# Designing a minibinder for coactosin-like protein

The target was coactosin-like protein.

Target sequence: MATKIDKEACRAAYNLVRDDGSAVIWVTFRYDGATIVPGDQGADYQHFIQQCTDDVRLFAFVRFTTGDAMSKRSKFALITWIGEDVSGLQRAKTGTDKTLVKEVVQNFAKEFVISDRKELEEDFIRSELKKAGGANYDAQSE

Starting binder sequence: LILTDEEYEDFQDLYEDYKRAMEQESEIIHEWVEEFLQKALQDIRDLLRYARNLTPEKRRFFEEMEKLVIRVIEYARQ

A model of the two together, with the target as the first chain:
């Protein structure tokens, strides 16, 4: 009834993406009934976008690596995807359920709440992460 | 318009979340998306107006929930 989260499993998925040595750069957290559990994972950002369909709500933790071979940096995003066909009730519940996900997903540069697939495009997300700051940011703010 | 038992339970859970957040004056409310709150409010109003299976108990619940969601929206805007 009340939304729950499998903290142990979800934390393991979070840690996998957090590990710069891991090939996995994204994981999703999906609803299995009233429980949030790990969903899919991968190394291909486009595969993640394919999970974000109009009838789905999910959370995702994603690693974006920038820089060159000598100076790589990683930034992380928490993405809440809520498809256009998801009901108003489920949208509202997803918005409050973010609190449960944030108990597990604690460190990220920026969070996004997205219903428009154009806002999932990698270049858009990278641009927004750059605006949030970081060592590998542009010099314009200085 | 028919309210399912699962939907009613979901609304009850959401009510408790909103009530708790408002009682604590939680900063998380400002992170909630107003568009989602407005859609939830409209869903509640549609149930009160058009649902054919509301018992008196459920009607009272949704009347209280409508008031609470209005307060949440107003607080979120601050």
């Amino acid at each position: 009834m009340a939304t729950k989260i499998d903290k142990e499993a979800c934390r393991a998925a979070y840690n996998l993406v957090r590990d710069d040595g891991s090939a996995v750069i994204w994981v999703t957290f999906r609803y299995d009934g009233a429980t949030i559990v790990p969903g899919d994972q991968g190394a291909d950002y486009q595969h993640f976008i394919q999970q974000c369909t109009d009838d789905v709500r999910l959370f995702a933790f994603v690693r974006f690596t920038t820089g060159d071979a000598m100076s790589k940096r990683s930034k992380f995003a928490l993405i809440t995807w809520i498809g256009e066909d998801v009901s108003g009730l489920q949208r509202a519940k997803t918005g409050t359920d973010k609190t449960l996900v944030k108990e597990v997903v604690q460190n990220f540069a920026k969070e996004f709440v997205i219903s428009d697939r154009k806002e999932l495009e990698e270049d858009f997300i990278r641009s927004e992460l750059k605006k949030a700051g970081g060592a590998n940011y542009d010099a314009q703010s200085e | 318009l028919i309210l399912t038992d699962e939907e009613y339970e979901d609304f009850q859970d959401l009510y408790e979340d909103y009530k708790r957040a408002m009682e604590q004056e939680s900063e998380i409310i400002h992170e909630w998306v107003e568009e989602f709150l407005q859609k939830a409010l409209q869903d509640i109003r549609d149930l009160l107006r058009y649902a054919r299976n509301l018992t008196p108990e459920k009607r009272r619940f949704f009347e209280e929930m409508e008031k609470l969601v209005i307060r949440v929206i107003e607080y979120a805007r601050q």

All structures and outcomes described here were computed predictions rather than measurements, and real binding may differ.

## Helix 1 and the target's N-terminus

The first mutant combined the binder changes E7P, F11V and D17L, and was predicted to diminish binding. In the starting design, F11 rested against target L89, E7 grazed the same leucine, and D17 lay near the like charge of target D97. The mutant could not be placed reliably on the target. Any relief of repulsion may have been outweighed by putting proline and valine, both poor helix formers, into helix 1.

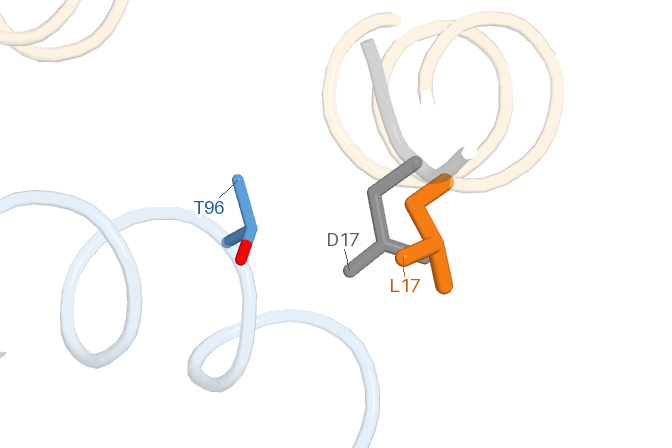
D17L near target T96, with the mutant laid onto the earlier design's pose, the old side chain gray, the new one orange and the target blue. Here and below, any dashes link polar atoms that lie close in one sampled model; some don't hold up in repeat predictions, and the text doesn't count them.

Pairing D13E with W32K was predicted to boost binding. In helix 1, D13 had touched target M1 and A2 and hydrogen-bonded to the A2 backbone. The longer glutamate bonded to both backbones and formed a salt bridge with target K93. In the binder's loop, K32 gave up the tryptophan's contact with target T96. Binder Y18 and F36 gained hydrogen bonds to the backbone of target A92, while binder E31 lost its salt bridge to target K102. Neither change could be credited alone, and both entered the working design.

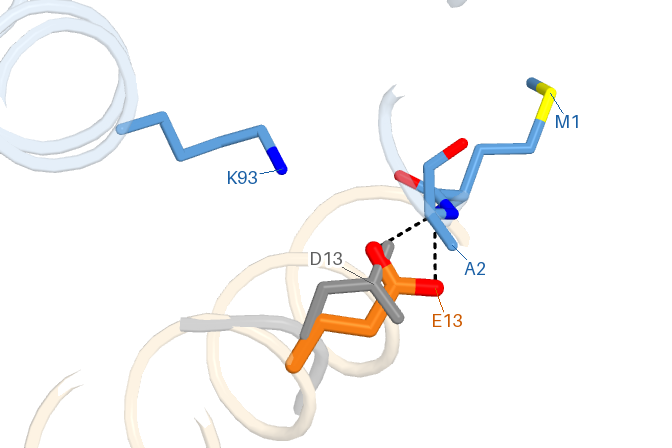
D13E with target M1, A2 and K93.

Predicted binding was greatly diminished by E13D together with I28E. These changes shortened the acid that reached target K93 and put a charge in helix 2, where isoleucine had lain against target T96. No dependable complex emerged, so contacts could not explain the loss.

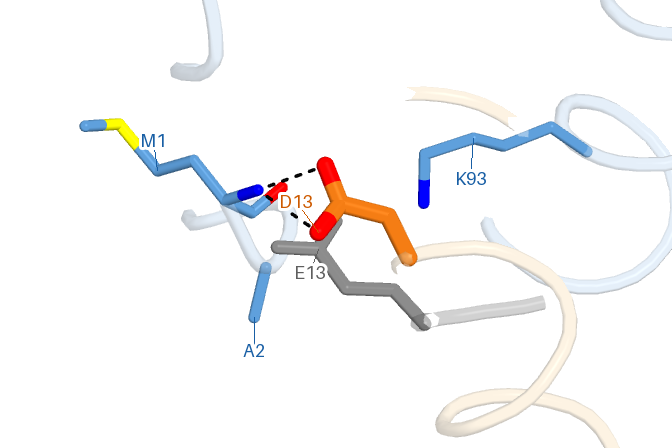
E13D beside target M1, A2 and K93.

## Around target G88 and L89

A mutant carrying D10E and D43H was expected to diminish binding. Binder D10 had lain against target L89 and K93 while hydrogen-bonding to the backbone of target M1. Glutamate kept the L89 contact but exchanged the others for a hydrogen bond to target Q90. In helix 3, histidine lost the bond from D43 to the backbone of target G88 and only brushed L89. Aspartate suits the exposed amides at the start of a helix, which may explain part of the cost.

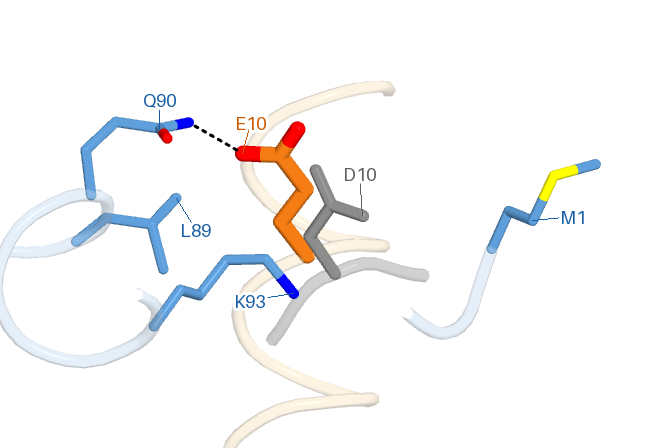
D10E among target M1, L89, Q90 and K93.

With D10L, K39R and A40R, binding was predicted to diminish sharply. The mutant had no trustworthy placement, leaving the causes uncertain. Leucine could not supply the side-chain hydrogen bond of D10. In helix 3, R39 preserved a positive charge that had been close to target R91, and R40 added bulk where alanine had fitted against target G88.

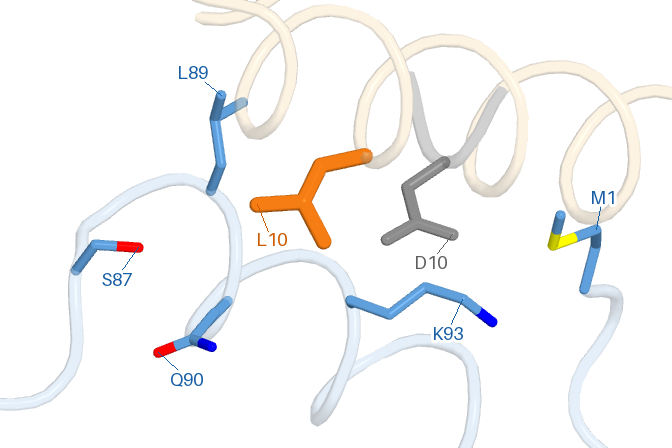
D10L with target M1, S87, L89, Q90 and K93.

## The binder's loop and its flanking helices

The combination of I28E, K32W and F36D was predicted to boost binding greatly. E28 traded the isoleucine's contact with target T96 for a hydrogen bond to target T99, and the restored W32 covered target G95 and T96. Glycine leaves room on a helix surface that a flat ring can fill. In helix 3, F36 had contacted target I82, G95 and V113, whereas aspartate formed a salt bridge with target R91. Binder E31 also regained its bridge to target K102.

This mutant became the working design, although the share of each change was unresolved. I28E had also appeared in a much poorer mutant, so its value may depend on the accompanying residues.

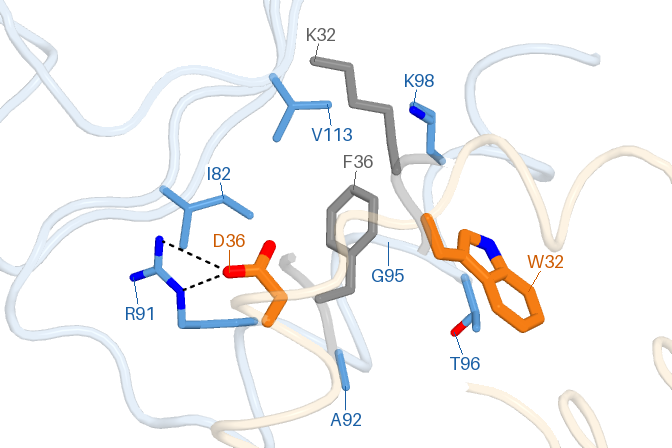
F36D and K32W with target I82, R91, A92, G95, T96, K98 and V113.

Introducing D10E, D17P and D36F greatly diminished predicted binding, and left no reliable model of the complex. Phenylalanine could not replace the salt bridge from D36 to target R91. Proline, which lacks a backbone amide hydrogen, may also have distorted helix 1 where D17 had met target T96.

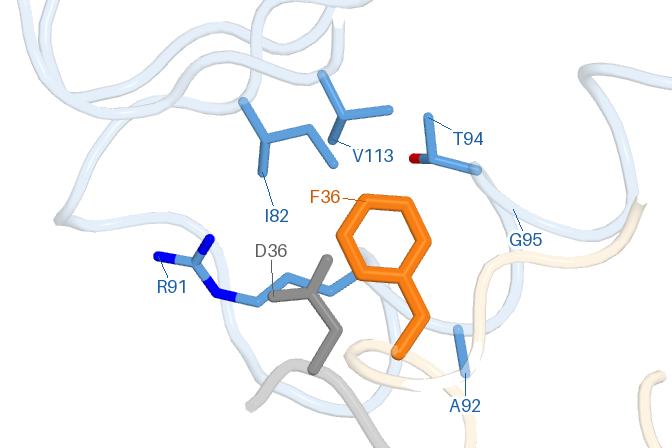
D36F amid target I82, R91, A92, T94, G95 and V113.

## Helix 1 along target K93, T96 and D97

Together, E13D, D17K and F62L were predicted to boost binding. K17 kept the contact with target T96 and formed a salt bridge with target D97, despite lying near the positive target K93. The shorter D13 retained its bridge to K93 and shifted from target A2 and T3 to M1 and A2. Binder D10 gained a bridge to K93, and binder E9 a backbone hydrogen bond with M1. Position 62, in helix 4, made no lasting target contact before or after.

The new charge pair at position 17 was a plausible source of the gain, though it was not tested alone. All three changes were carried into the working design.

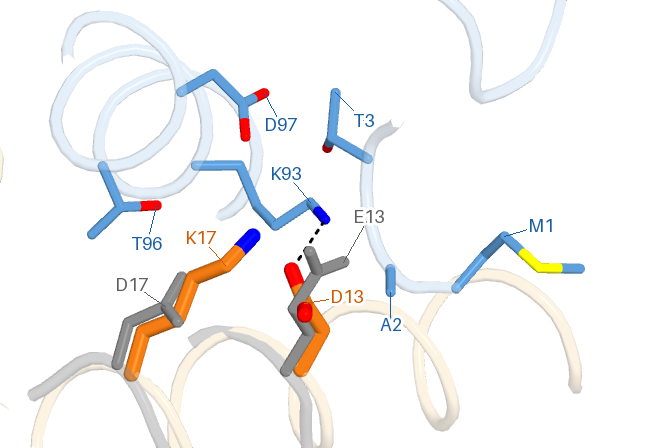
E13D and D17K with target M1, A2, T3, K93, T96 and D97.

The mutant with E9N, D10E and F11H was predicted to diminish binding. N9 lost the backbone bond to target M1. E10 still reached target L89, Q90 and K93, but lacked the aspartate's bond to M1 and its salt bridge to K93, and binder D13 lost its bridge too. H11 stayed against L89 as phenylalanine had, suggesting that the weakened polar network mattered more than the exchange of rings.

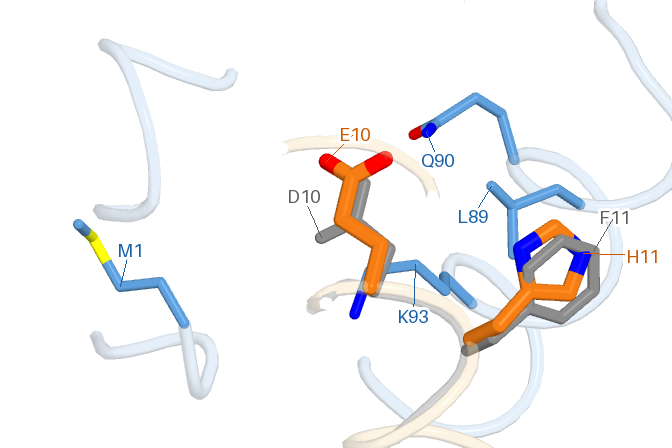
D10E and F11H beside target M1, L89, Q90 and K93.

Binding was expected to diminish steeply with F11L, D13E and K17L. L11 maintained the contact with target L89, and E13 the salt bridge with target K93. L17 still touched target T96 but could not pair with target D97. Binder E9 lost its bond to target M1, and binder D10 its contacts with target L89 and Q90. Since D13E had earlier been part of a gain, the missing lysine and these neighbouring losses seemed likelier causes.

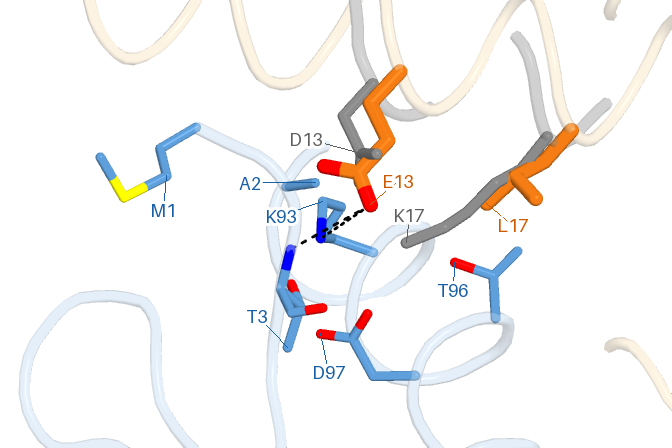
D13E and K17L with target M1, A2, T3, K93, T96 and D97.

L14Y and K17E were jointly predicted to diminish binding by a wide margin. Binder L14 had nestled among target A92, K93 and T96, where tyrosine may have been too large. Glutamate at position 17 would have turned attraction to target D97 into repulsion. Both explanations remained inferences, because the mutant found no convincing position on the target.

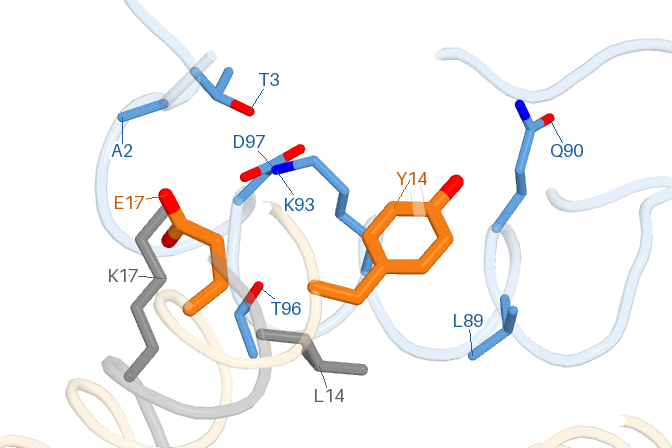
L14Y and K17E with target A2, T3, L89, Q90, K93, T96 and D97.

For D10E, D13P and W32L, the prediction was greatly diminished binding. E10 formed salt bridges with target R57 and K93 but left target M1 and L89. P13 stayed against the target's N-terminus, lost its bridge to K93 and probably strained helix 1. L32 scarcely reached target T96, where tryptophan had covered both G95 and T96. Binder E28 and E31 also parted from target T99 and K102, and new packing by binder F11 and I44 apparently did not compensate.

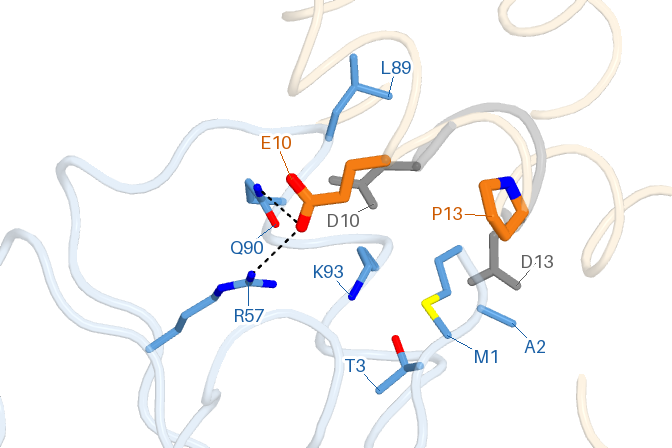
D10E and D13P with target M1, A2, T3, R57, L89, Q90 and K93.

## Helices 1 and 3 on either side of the target helix

A mutant bearing D13W, Y18E and D36Y was predicted to diminish binding severely. Its bound arrangement could not be established. Aromatic rings had replaced the acids that paired with target K93 and R91, while an acid had replaced the ring that leaned on target T96. Each site had probably lost chemistry that suited it.

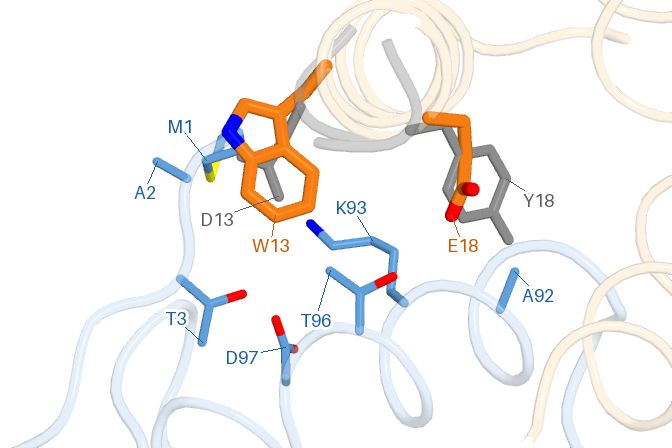
D13W and Y18E near target M1, A2, T3, A92, K93, T96 and D97.

The helix 3 changes K39L and D43P strongly diminished modelled binding. Leucine removed the like charge near target R91 but made only glancing contact. Proline still touched target G88, yet lost the hydrogen bonds from D43 to the G88 and L89 backbone, and may have bent the binder's helix. Binder E28 also lost its bond to target T99. As with D43H, the poorer outcome accompanied a loss of backbone recognition.

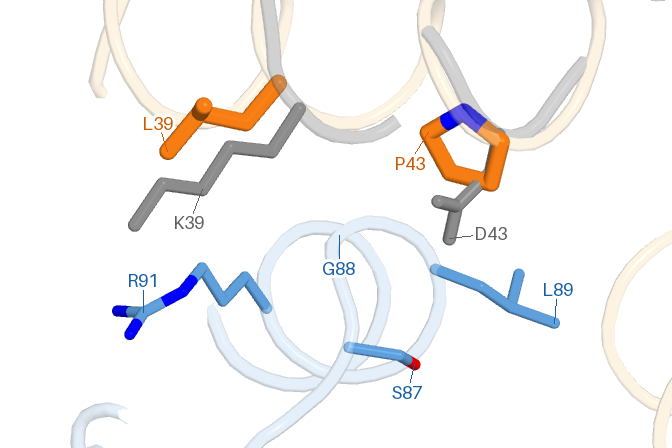
D43P and K39L with target S87, G88, L89 and R91.

Combining D10E, D13E and D36F was expected to diminish binding greatly, and yielded no credible complex. The helix 1 acids kept their charge but grew longer, possibly upsetting their fit around target K93, and position 36 could no longer pair with target R91. Earlier working designs had accommodated F36, so the ring itself was not incompatible with the site.

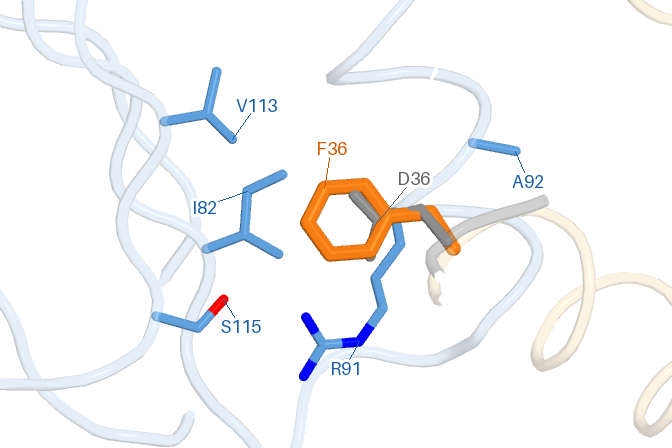
D36F with target I82, R91, A92, V113 and S115.

With L14E and K39R, binding was predicted to diminish. E14 hydrogen-bonded to target T96, but lost the leucine's contact with target A92 and brought negative charge near target D97. R39 gained a salt bridge with target E84 while remaining close to target R91. Binder D13 lost its bridge to target K93. The cost of charging a packing position may have exceeded the value of the new polar contacts.

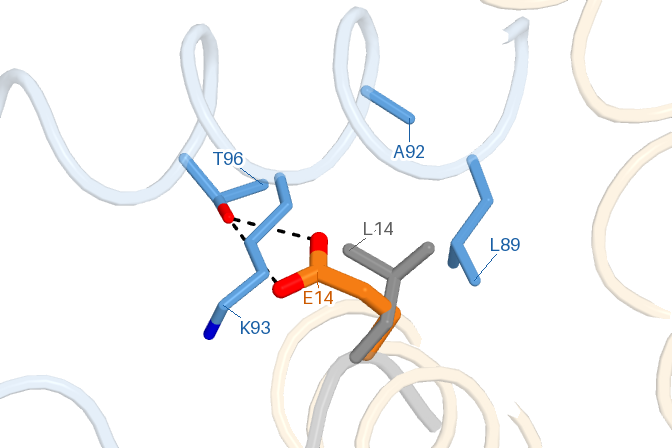
L14E among target L89, A92, K93 and T96.

## The interface as a whole

The best design overall was the working design reached with E13D, D17K and F62L. It differed from the start by D17K, I28E, F36D and F62L, which together were predicted to boost binding greatly, and its interface was modelled with confidence.

Final binder sequence: LILTDEEYEDFQDLYEKYKRAMEQESEEIHEWVEEDLQKALQDIRDLLRYARNLTPEKRRFLEEMEKLVIRVIEYARQ

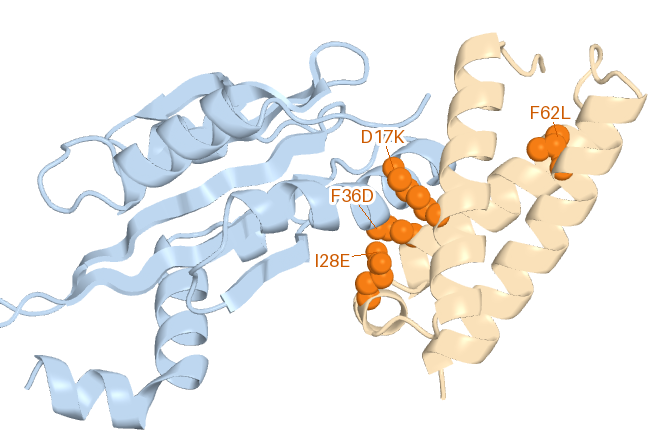
The whole final complex, with the target pale blue, the binder pale orange and the side chains that differ from the start as orange spheres.

The predictions favored a binder that packed along the target helix beginning at G88 and complemented its charges. Binder F11 covered target L89, L14 fitted against target A92, K93 and T96, and the rings of Y18 and W32 met target T96. Around this core, the favored binder residues were aspartates at 10 and 13 for target K93 and the N-terminus, lysine at 17 for target D97, and aspartate at 36 for target R91. Glutamates at 28 and 31 engaged target T99 and K102, while aspartate at 43 met the backbone of target G88 and L89.

The predictions disfavored mutants with prolines in the contacting helices, a bulkier or charged residue at binder position 14, or replacements for D10, D43 and the acquired K17 and D36. Even the conservative D10E appeared only in poorer mutants. Because every mutant combined changes, these preferences were better supported as a pattern than as rules for single residues.